# Nanobody design against a Rhodobacterales aldehyde-activating protein

Target, an aldehyde-activating protein from Rhodobacterales: MITLTGACLCGAVTFTHAAPEKLVRCNCAACRRYGALWAHGPLDAIRIRADGPLIRYTRADLDGPEDGGLVFVSCATCGVTTHWEPATPQGDAPYMAVNGALGEPDVQAALPLRHFDGAESWTFTD

Starting nanobody, numbered sequentially rather than by an antibody scheme: QVQLVESGGGLVQVGGSLRLSCVVSGSIGSIYAIGWYRQAPGKRREMVADIDPFGEIYYAGSVKGRFTISRDNAKKTSYLQMNNVKPEDTGVYYCRLFYKRVYWGQGTQVTVSS

Structure prediction before any mutation:
């Protein structure tokens, strides 16, 4: 019954996640640089609103198919990263994640925090 | 190196059933996403069914109730059971694995005949 809402610093990009189960801290090269706490979920549980320009970054730092799956999205005005989504043509997985670090502190504290070793083992460490 | 091998495609009559298999060769851990995507002639590749790294299962609306995806983690194999097939199910079916990065299989043809 927890709903996670969040916004970038300037408010131009907002999200609502209707059914978050946990927050994930991943240590891979992208995630540690974004500093994100990912709340994963199905596309139909997550709503994004953007009233301003966006920066989109496709993971070019991984070996693999050209359309390898994730686009990181940030507010172009204030620079805050709000979510990632599947890449459209051939990476259309039915799930995404929002950056729960942008949520209200009491909602963050109510969700379990899991640590994921995305840099090496690709396993949860806790 | 990780590779995906699909099997089980072929010709099936409308209303019939077919079971596809995707075997992952190579070393992968226990956290991964695996799914089935299809491409009909003249159309874009679309998701059919997917199991995410946390075990949640997703279906395209057009196959919900008719197709069932499963996986056997010990064998690193995913199955797509296709029941009550329709002509619009015709296409090349690709296995997709997300483990550290995305891998695609070569595809297996499914043709539904009346």
């Amino acid at each position: 019954m927890i709903t996670l809402t969040g916004a970038c610093l300037c408010g131009a990009v907002t999200f609502t996640h209707a059914a978050p189960e946990k927050l994930v801290r991943c240590n891979c090269a992208a995630c540690r640089r974004y500093g994100a706490l990912w709340a994963h979920g199905p596309l139909d549980a997550i709503r994004i609103r953007a009233d301003g320009p966006l920066i989109r970054y496709t993971r070019a730092d991984l070996d693999g198919p050209e359309d390898g799956g994730l686009v990181f999205v940030s507010c172009a005005t204030c620079g805050v990263t709000t979510h990632w989504e599947p890449a459209t043509p051939q990476g259309d997985a039915p799930y995404m994640a929002v950056n729960g670090a942008l949520g209200e502190p009491d909602v963050q504290a109510a969700l379990p925090l899991r640590h994921f070793d995305g840099a090496e083992s690709w396993t949860f460490t806790d | 190196q990780v590779q995906l091998v699909e099997s089980g495609g072929g010709l099936v009559q409308v209303g019939g059933s077919l079971r596809l298999s995707c075997v992952v060769s190579g070393s992968i851990g226990s956290i991964y996403a695996i799914g089935w995507y299809r491409q009909a002639p003249g159309k874009r590749r679309e998701m059919v069914a997917d199991i995410d790294p946390f075990g949640e299962i997703y279906y395209a609306g057009s196959v919900k109730g008719r197709f069932t995806i499963s996986r056997d983690n010990a064998k690193k194999t995913s199955y797509l059971q296709m029941n009550n097939v329709k002509p619009e199910d015709t296409g090349v079916y690709y296995c997709r694995l997300f483990y550290k990065r995305v891998y695609w299989g070569q595809g297996t043809q499914v043709t539904v005949s009346s």

All structures and changes in binding were computed predictions, not laboratory measurements.

## Pro53Tyr and Tyr58Phe

In the binder's CDR2 loop, Pro53 grazed target Tyr95, while Tyr58 lay against target Pro42, Pro94 and Tyr95. Predicted binding improved, and both changes were kept. Tyr53 reached target Trp122 and Phe58 retained its partners, although binder Phe54 lost target Lys22. Added packing at 53 or a less polar ring against the prolines may have helped.

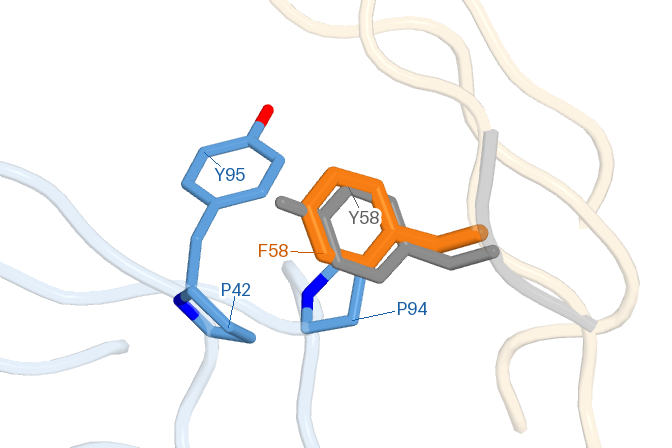
Tyr58Phe beside target Pro42, Pro94 and Tyr95, with the old side chain gray, the new one orange and target residues blue. Throughout, dashed lines are the polar contacts of just the one model drawn; the text counts only contacts that most of the models share.

## Asp52Leu and Tyr99Leu

Binder Asp52 touched target Tyr95, and Tyr99, in CDR3, touched target Trp122. Predicted binding was far weaker than for the best design so far. The mutant could not be placed reliably, leaving its contacts unknown. Leucine may have been a poor substitute for either the small polar group or the aromatic ring.

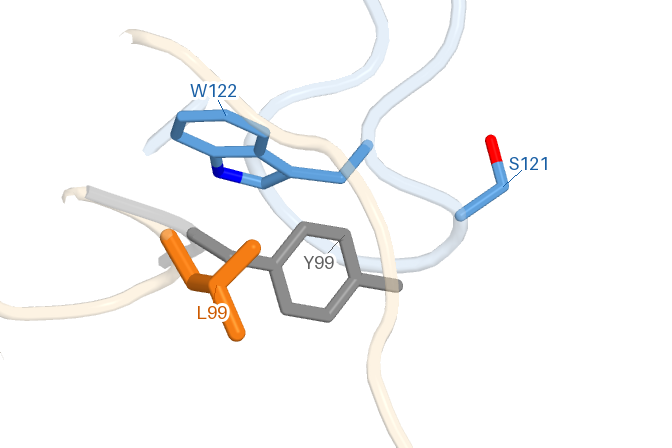
Tyr99Leu, overlaid on the earlier design's pose, near target Ser121 and Trp122.

## Tyr53Glu and Tyr103Ser

Binder Tyr53 rested on target Trp122, whereas CDR3's Tyr103 had no consistent target contact. Predicted binding was greatly reduced. No dependable binding mode emerged; a charge among the target's aromatic residues may have been costly, or Tyr103 may have supported its own loop.

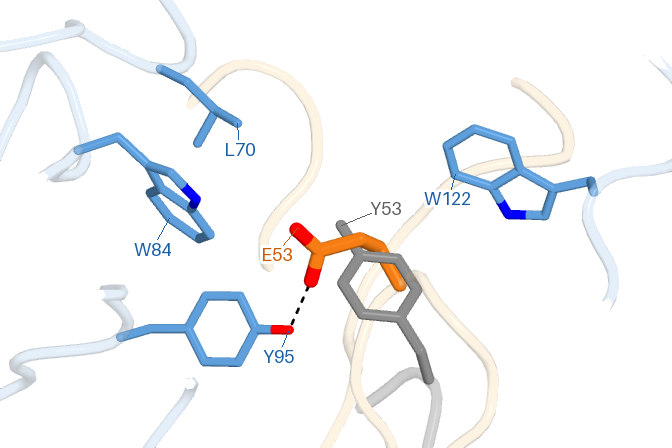
Tyr53Glu with target Leu70, Trp84, Tyr95 and Trp122.

## Ile31Thr and Tyr53Met

Ile31, in CDR1, contacted target Phe116, and binder Tyr53 contacted target Trp122. This mutant was expected to be a stronger binder and became the best design so far. Thr31 and Met53 each met target Phe116 and Phe124. Binder Asp50 also gained target Tyr95, and Phe54 gained target Lys22 and Val24. The smaller threonine and flexible methionine may together have let the loops settle closer.

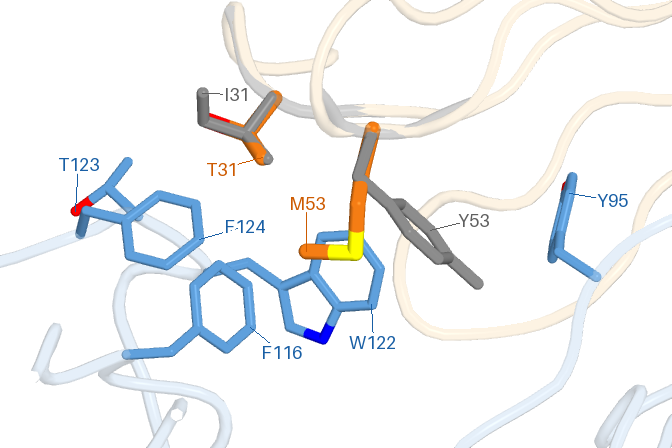
Ile31Thr and Tyr53Met with target Tyr95, Phe116, Trp122, Thr123 and Phe124.

## Asp50Val and Arg101Lys

CDR2's Asp50 touched target Pro94 and hydrogen-bonded to target Tyr95, while CDR3's Arg101 formed a salt bridge with target Asp67. Predicted binding was much weaker, with no reliable placement. Valine cannot make that hydrogen bond, and lysine keeps the charge but alters its reach, so either could have contributed.

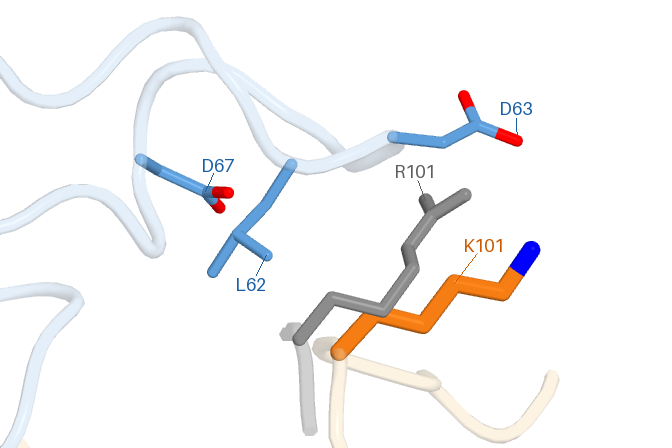
Arg101Lys near target Leu62, Asp63 and Asp67.

## Phe98Tyr and Val102Thr

In CDR3, Phe98 lay against target Trp122. Val102 touched target Glu66 and Asp67, sharing a backbone hydrogen bond with the latter. The changes sharply reduced predicted binding. Tyr98 still met Trp122, but Thr102 only brushed target Gly68, and binder framework residues Arg45 and Trp104 lost target Gln90. Adding hydroxyls at nonpolar positions may have unsettled the loop.

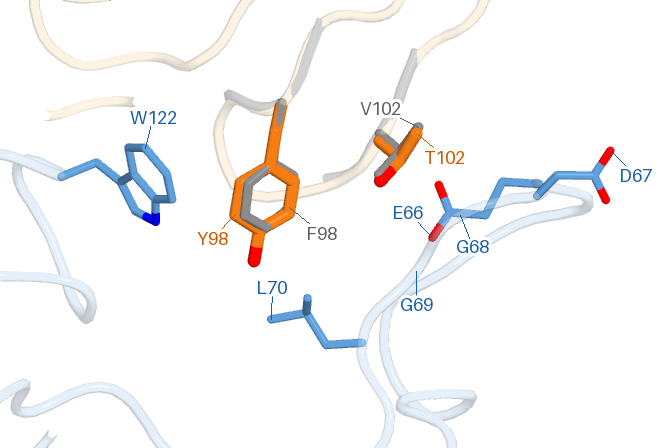
Val102Thr and Phe98Tyr with target Glu66, Asp67, Gly68 and Trp122.

## Phe98Leu and Tyr99Leu

Both of these binder rings pressed against target Trp122. The mutant was expected to be a far weaker binder. Its position on the target was uncertain, but the result suggested that leucine's hydrophobicity could not replace at least one of the flat rings.

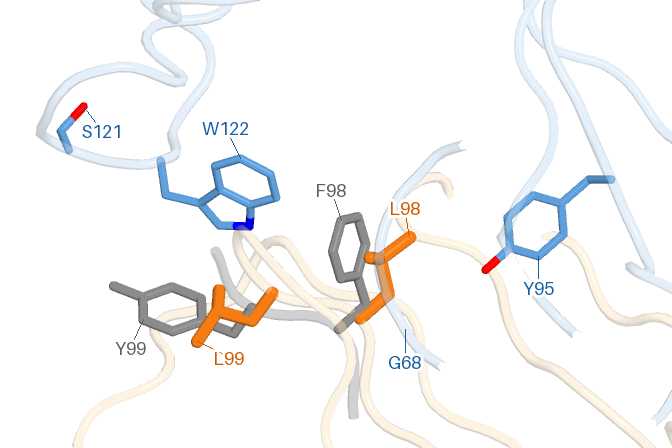
Phe98Leu and Tyr99Leu with target Gly68, Tyr95, Ser121 and Trp122.

## Phe58Leu and Arg96Met

Binder Phe58 covered target Pro42, Pro94 and Tyr95, while CDR3's Arg96 skimmed target Gly69, Ala93 and Tyr95. Predicted binding was greatly reduced. The binder shifted, with Leu58 keeping only Pro42 and Met96 meeting Pro94 and Tyr95. Binder Ala33 and Tyr37 gained contacts, but Met47 and Asp50 lost target Pro94, and Arg45 lost target Gln90. The new packing apparently did not repay those losses.

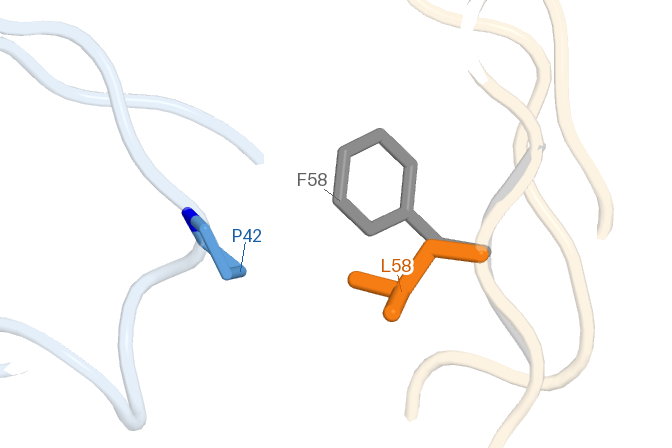
Phe58Leu beside target Pro42, with the old binder overlaid on the new pose.

## Ala33Ser and Met53Leu

CDR1's Ala33 lightly touched target Tyr95, and binder Met53 lay against target Phe116 and Phe124. Predicted binding was far weaker. Ser33 hydrogen-bonded to Tyr95, but Leu53 only grazed Phe124. Binder Val102 gained target Gly68, while Arg45 lost target Gln90. Branched leucine may have lacked methionine's reach.

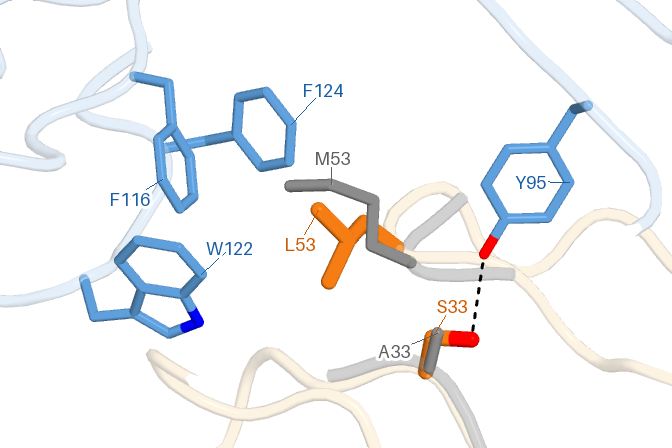
Met53Leu and Ala33Ser with target Tyr95, Phe116, Trp122 and Phe124.

## Asp52Asn and Phe58Tyr

Both binder residues touched target Tyr95, and Phe58 also covered target Pro42 and Pro94. A much weaker binder was predicted. Asn52 kept its contact, but Tyr58 held only Pro42. Binder Asp50 lost its packing and hydrogen bond with Tyr95, and Arg45 lost target Gln90. The arrangement around Tyr95 seemed sensitive to even conservative changes.

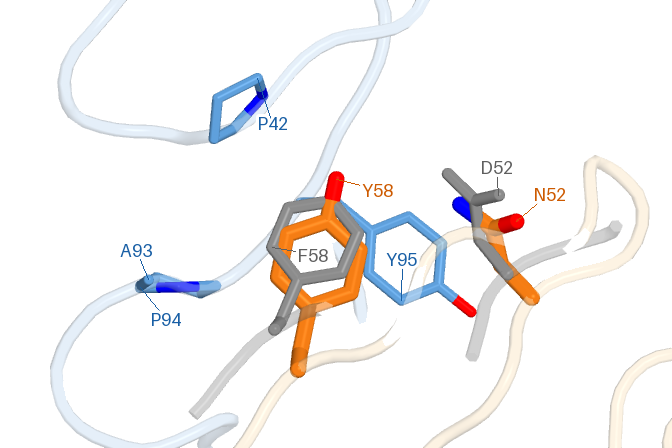
Phe58Tyr and Asp52Asn with target Pro42, Ala93, Pro94 and Tyr95.

## Thr31Leu and Phe58Tyr

Binder Thr31 touched target Phe116 and Phe124, and Phe58 sat on target Pro42, Pro94 and Tyr95. Predicted binding was reduced. Tyr58 kept those partners, while Leu31 met target Thr123 and Phe124 and made a backbone hydrogen bond to target Trp122. Binder Met53 lost Phe124 and Phe54 lost target Val24, perhaps because the bulkier leucine displaced them.

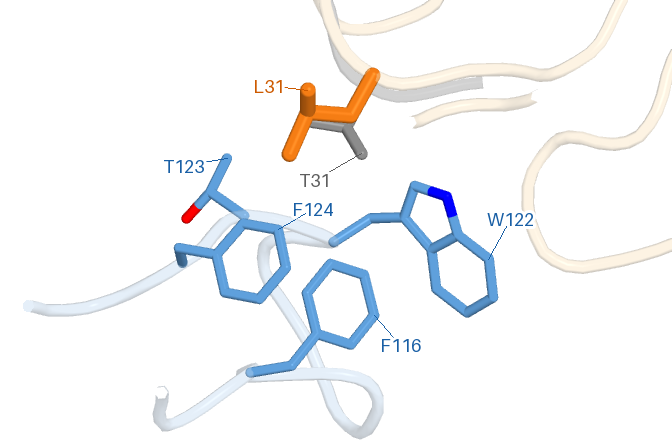
Thr31Leu among target Phe116, Trp122, Thr123 and Phe124.

## Thr31Ser and Phe58Tyr

The starting contacts were again binder Thr31 on target Phe116 and Phe124, and Phe58 on the target prolines and Tyr95. Predicted binding was weaker. Tyr58 kept its partners, but Ser31 left both phenylalanines for packing and a backbone hydrogen bond with target Trp122. Threonine's methyl group may have mattered, although Phe58Tyr, shared with the previous mutant, could explain both results.

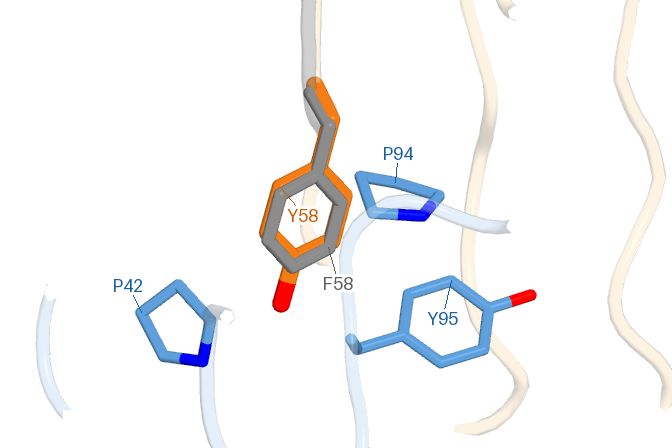
Phe58Tyr against target Pro42, Pro94 and Tyr95.

## Phe54Tyr and Tyr99Ile

CDR2's Phe54 nestled among target Lys22, Val24, His40 and Phe124, and binder Tyr99 touched target Trp122. Predicted binding was sharply reduced, and no trustworthy complex emerged. The added hydroxyl may have crowded the site at 54, or the ring at 99 may have been missed.

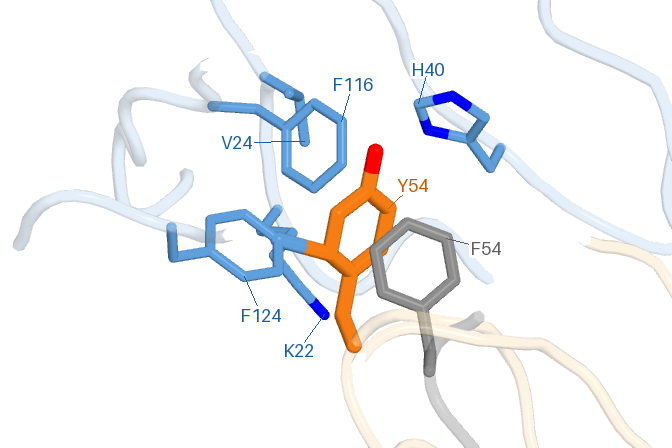
Phe54Tyr with target Lys22, Val24, His40, Phe116 and Phe124.

## Asp50Asn and Phe54Tyr

Binder Asp50 hydrogen-bonded to target Tyr95, while Phe54 occupied the site by target Val24 and His40. This mutant was expected to bind far more weakly and had no reliable placement. A second setback involving Tyr54 cast suspicion on its hydroxyl, but the lost charge at 50 was also a plausible cause.

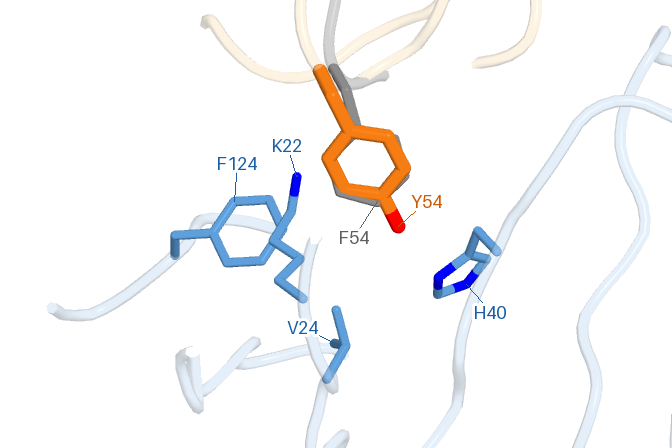
Phe54Tyr beside target Lys22, Val24, His40 and Phe124.

## Thr31Pro and Lys100Asn

Binder Thr31 contacted target Phe116 and Phe124. CDR3's Lys100 lay along target Trp122 and hydrogen-bonded to the backbone of target Glu120. Predicted binding was much weaker, with no dependable contacts to explain it. Proline may have distorted CDR1, or asparagine may have been too short to replace lysine.

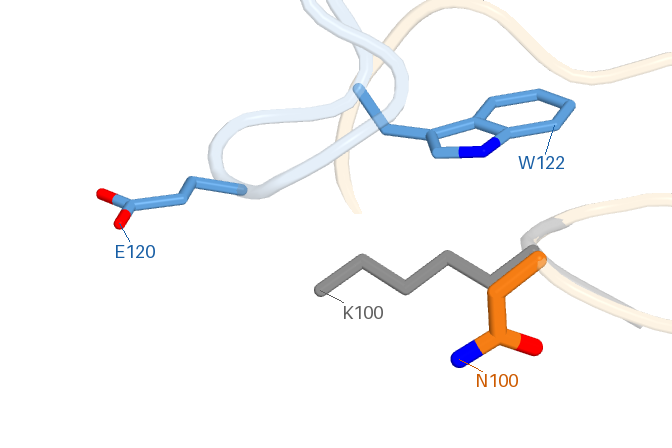
Lys100Asn, overlaid on the earlier design's pose, near target Glu120 and Trp122.

## Met53Val and Val102Lys

Binder Met53 reached target Phe116 and Phe124, and Val102 adjoined target Glu66 and Asp67. Predicted binding was greatly reduced, and the binding mode was unresolved. Valine may have been too short at 53, or lysine too long at 102 despite the acidic residues nearby.

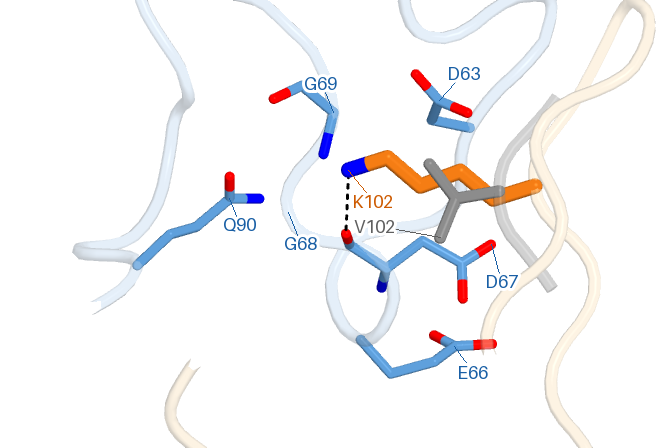
Val102Lys near target Asp63, Glu66, Asp67 and Gln90.

## The resulting design and what the predictions favored

The best design overall carried Ile31Thr, Pro53Met and Tyr58Phe: QVQLVESGGGLVQVGGSLRLSCVVSGSIGSTYAIGWYRQAPGKRREMVADIDMFGEIFYAGSVKGRFTISRDNAKKTSYLQMNNVKPEDTGVYYCRLFYKRVYWGQGTQVTVSS

Its predicted binding was far stronger than that of the starting nanobody, although the modelled interface was only moderately certain.

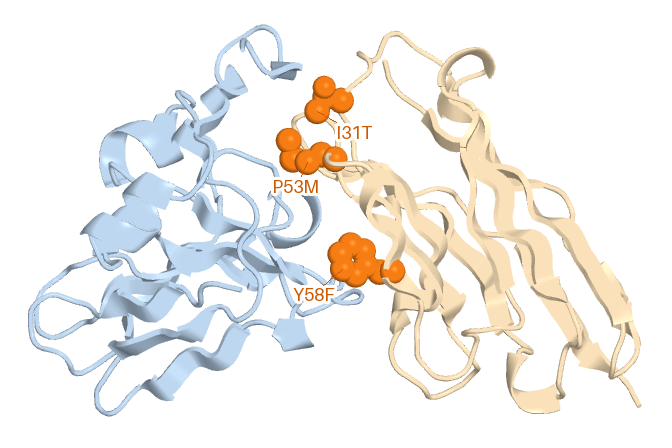
The whole final complex, with the target pale blue, the binder pale orange and side chains that differ from the start as orange spheres.

The predictions favored close packing on the target's aromatic residues and prolines. That meant a small threonine at binder position 31 and a flexible methionine at 53 against target Phe116 and Phe124. It also meant phenylalanine at 54, by target Val24 and His40, and at 58, over target Pro42, Pro94 and Tyr95. Aspartates at binder positions 50 and 52 suited the surroundings of Tyr95.

In CDR3, the favored arrangement set rings at 98 and 99 and a long lysine at 100 against target Trp122, with binder Arg101 and Val102 engaging target Asp67. Framework contact with target Gln90 was lost in several mutants predicted to bind much more weakly.

The predictions argued against added hydroxyls at binder positions 54, 58, 98 and 102, aliphatic replacements for the rings at 58, 98 and 99, neutral residues at 50 and 52, and acidic or branched aliphatic side chains at 53. Because every mutant carried two changes, each single-position preference remained an inference.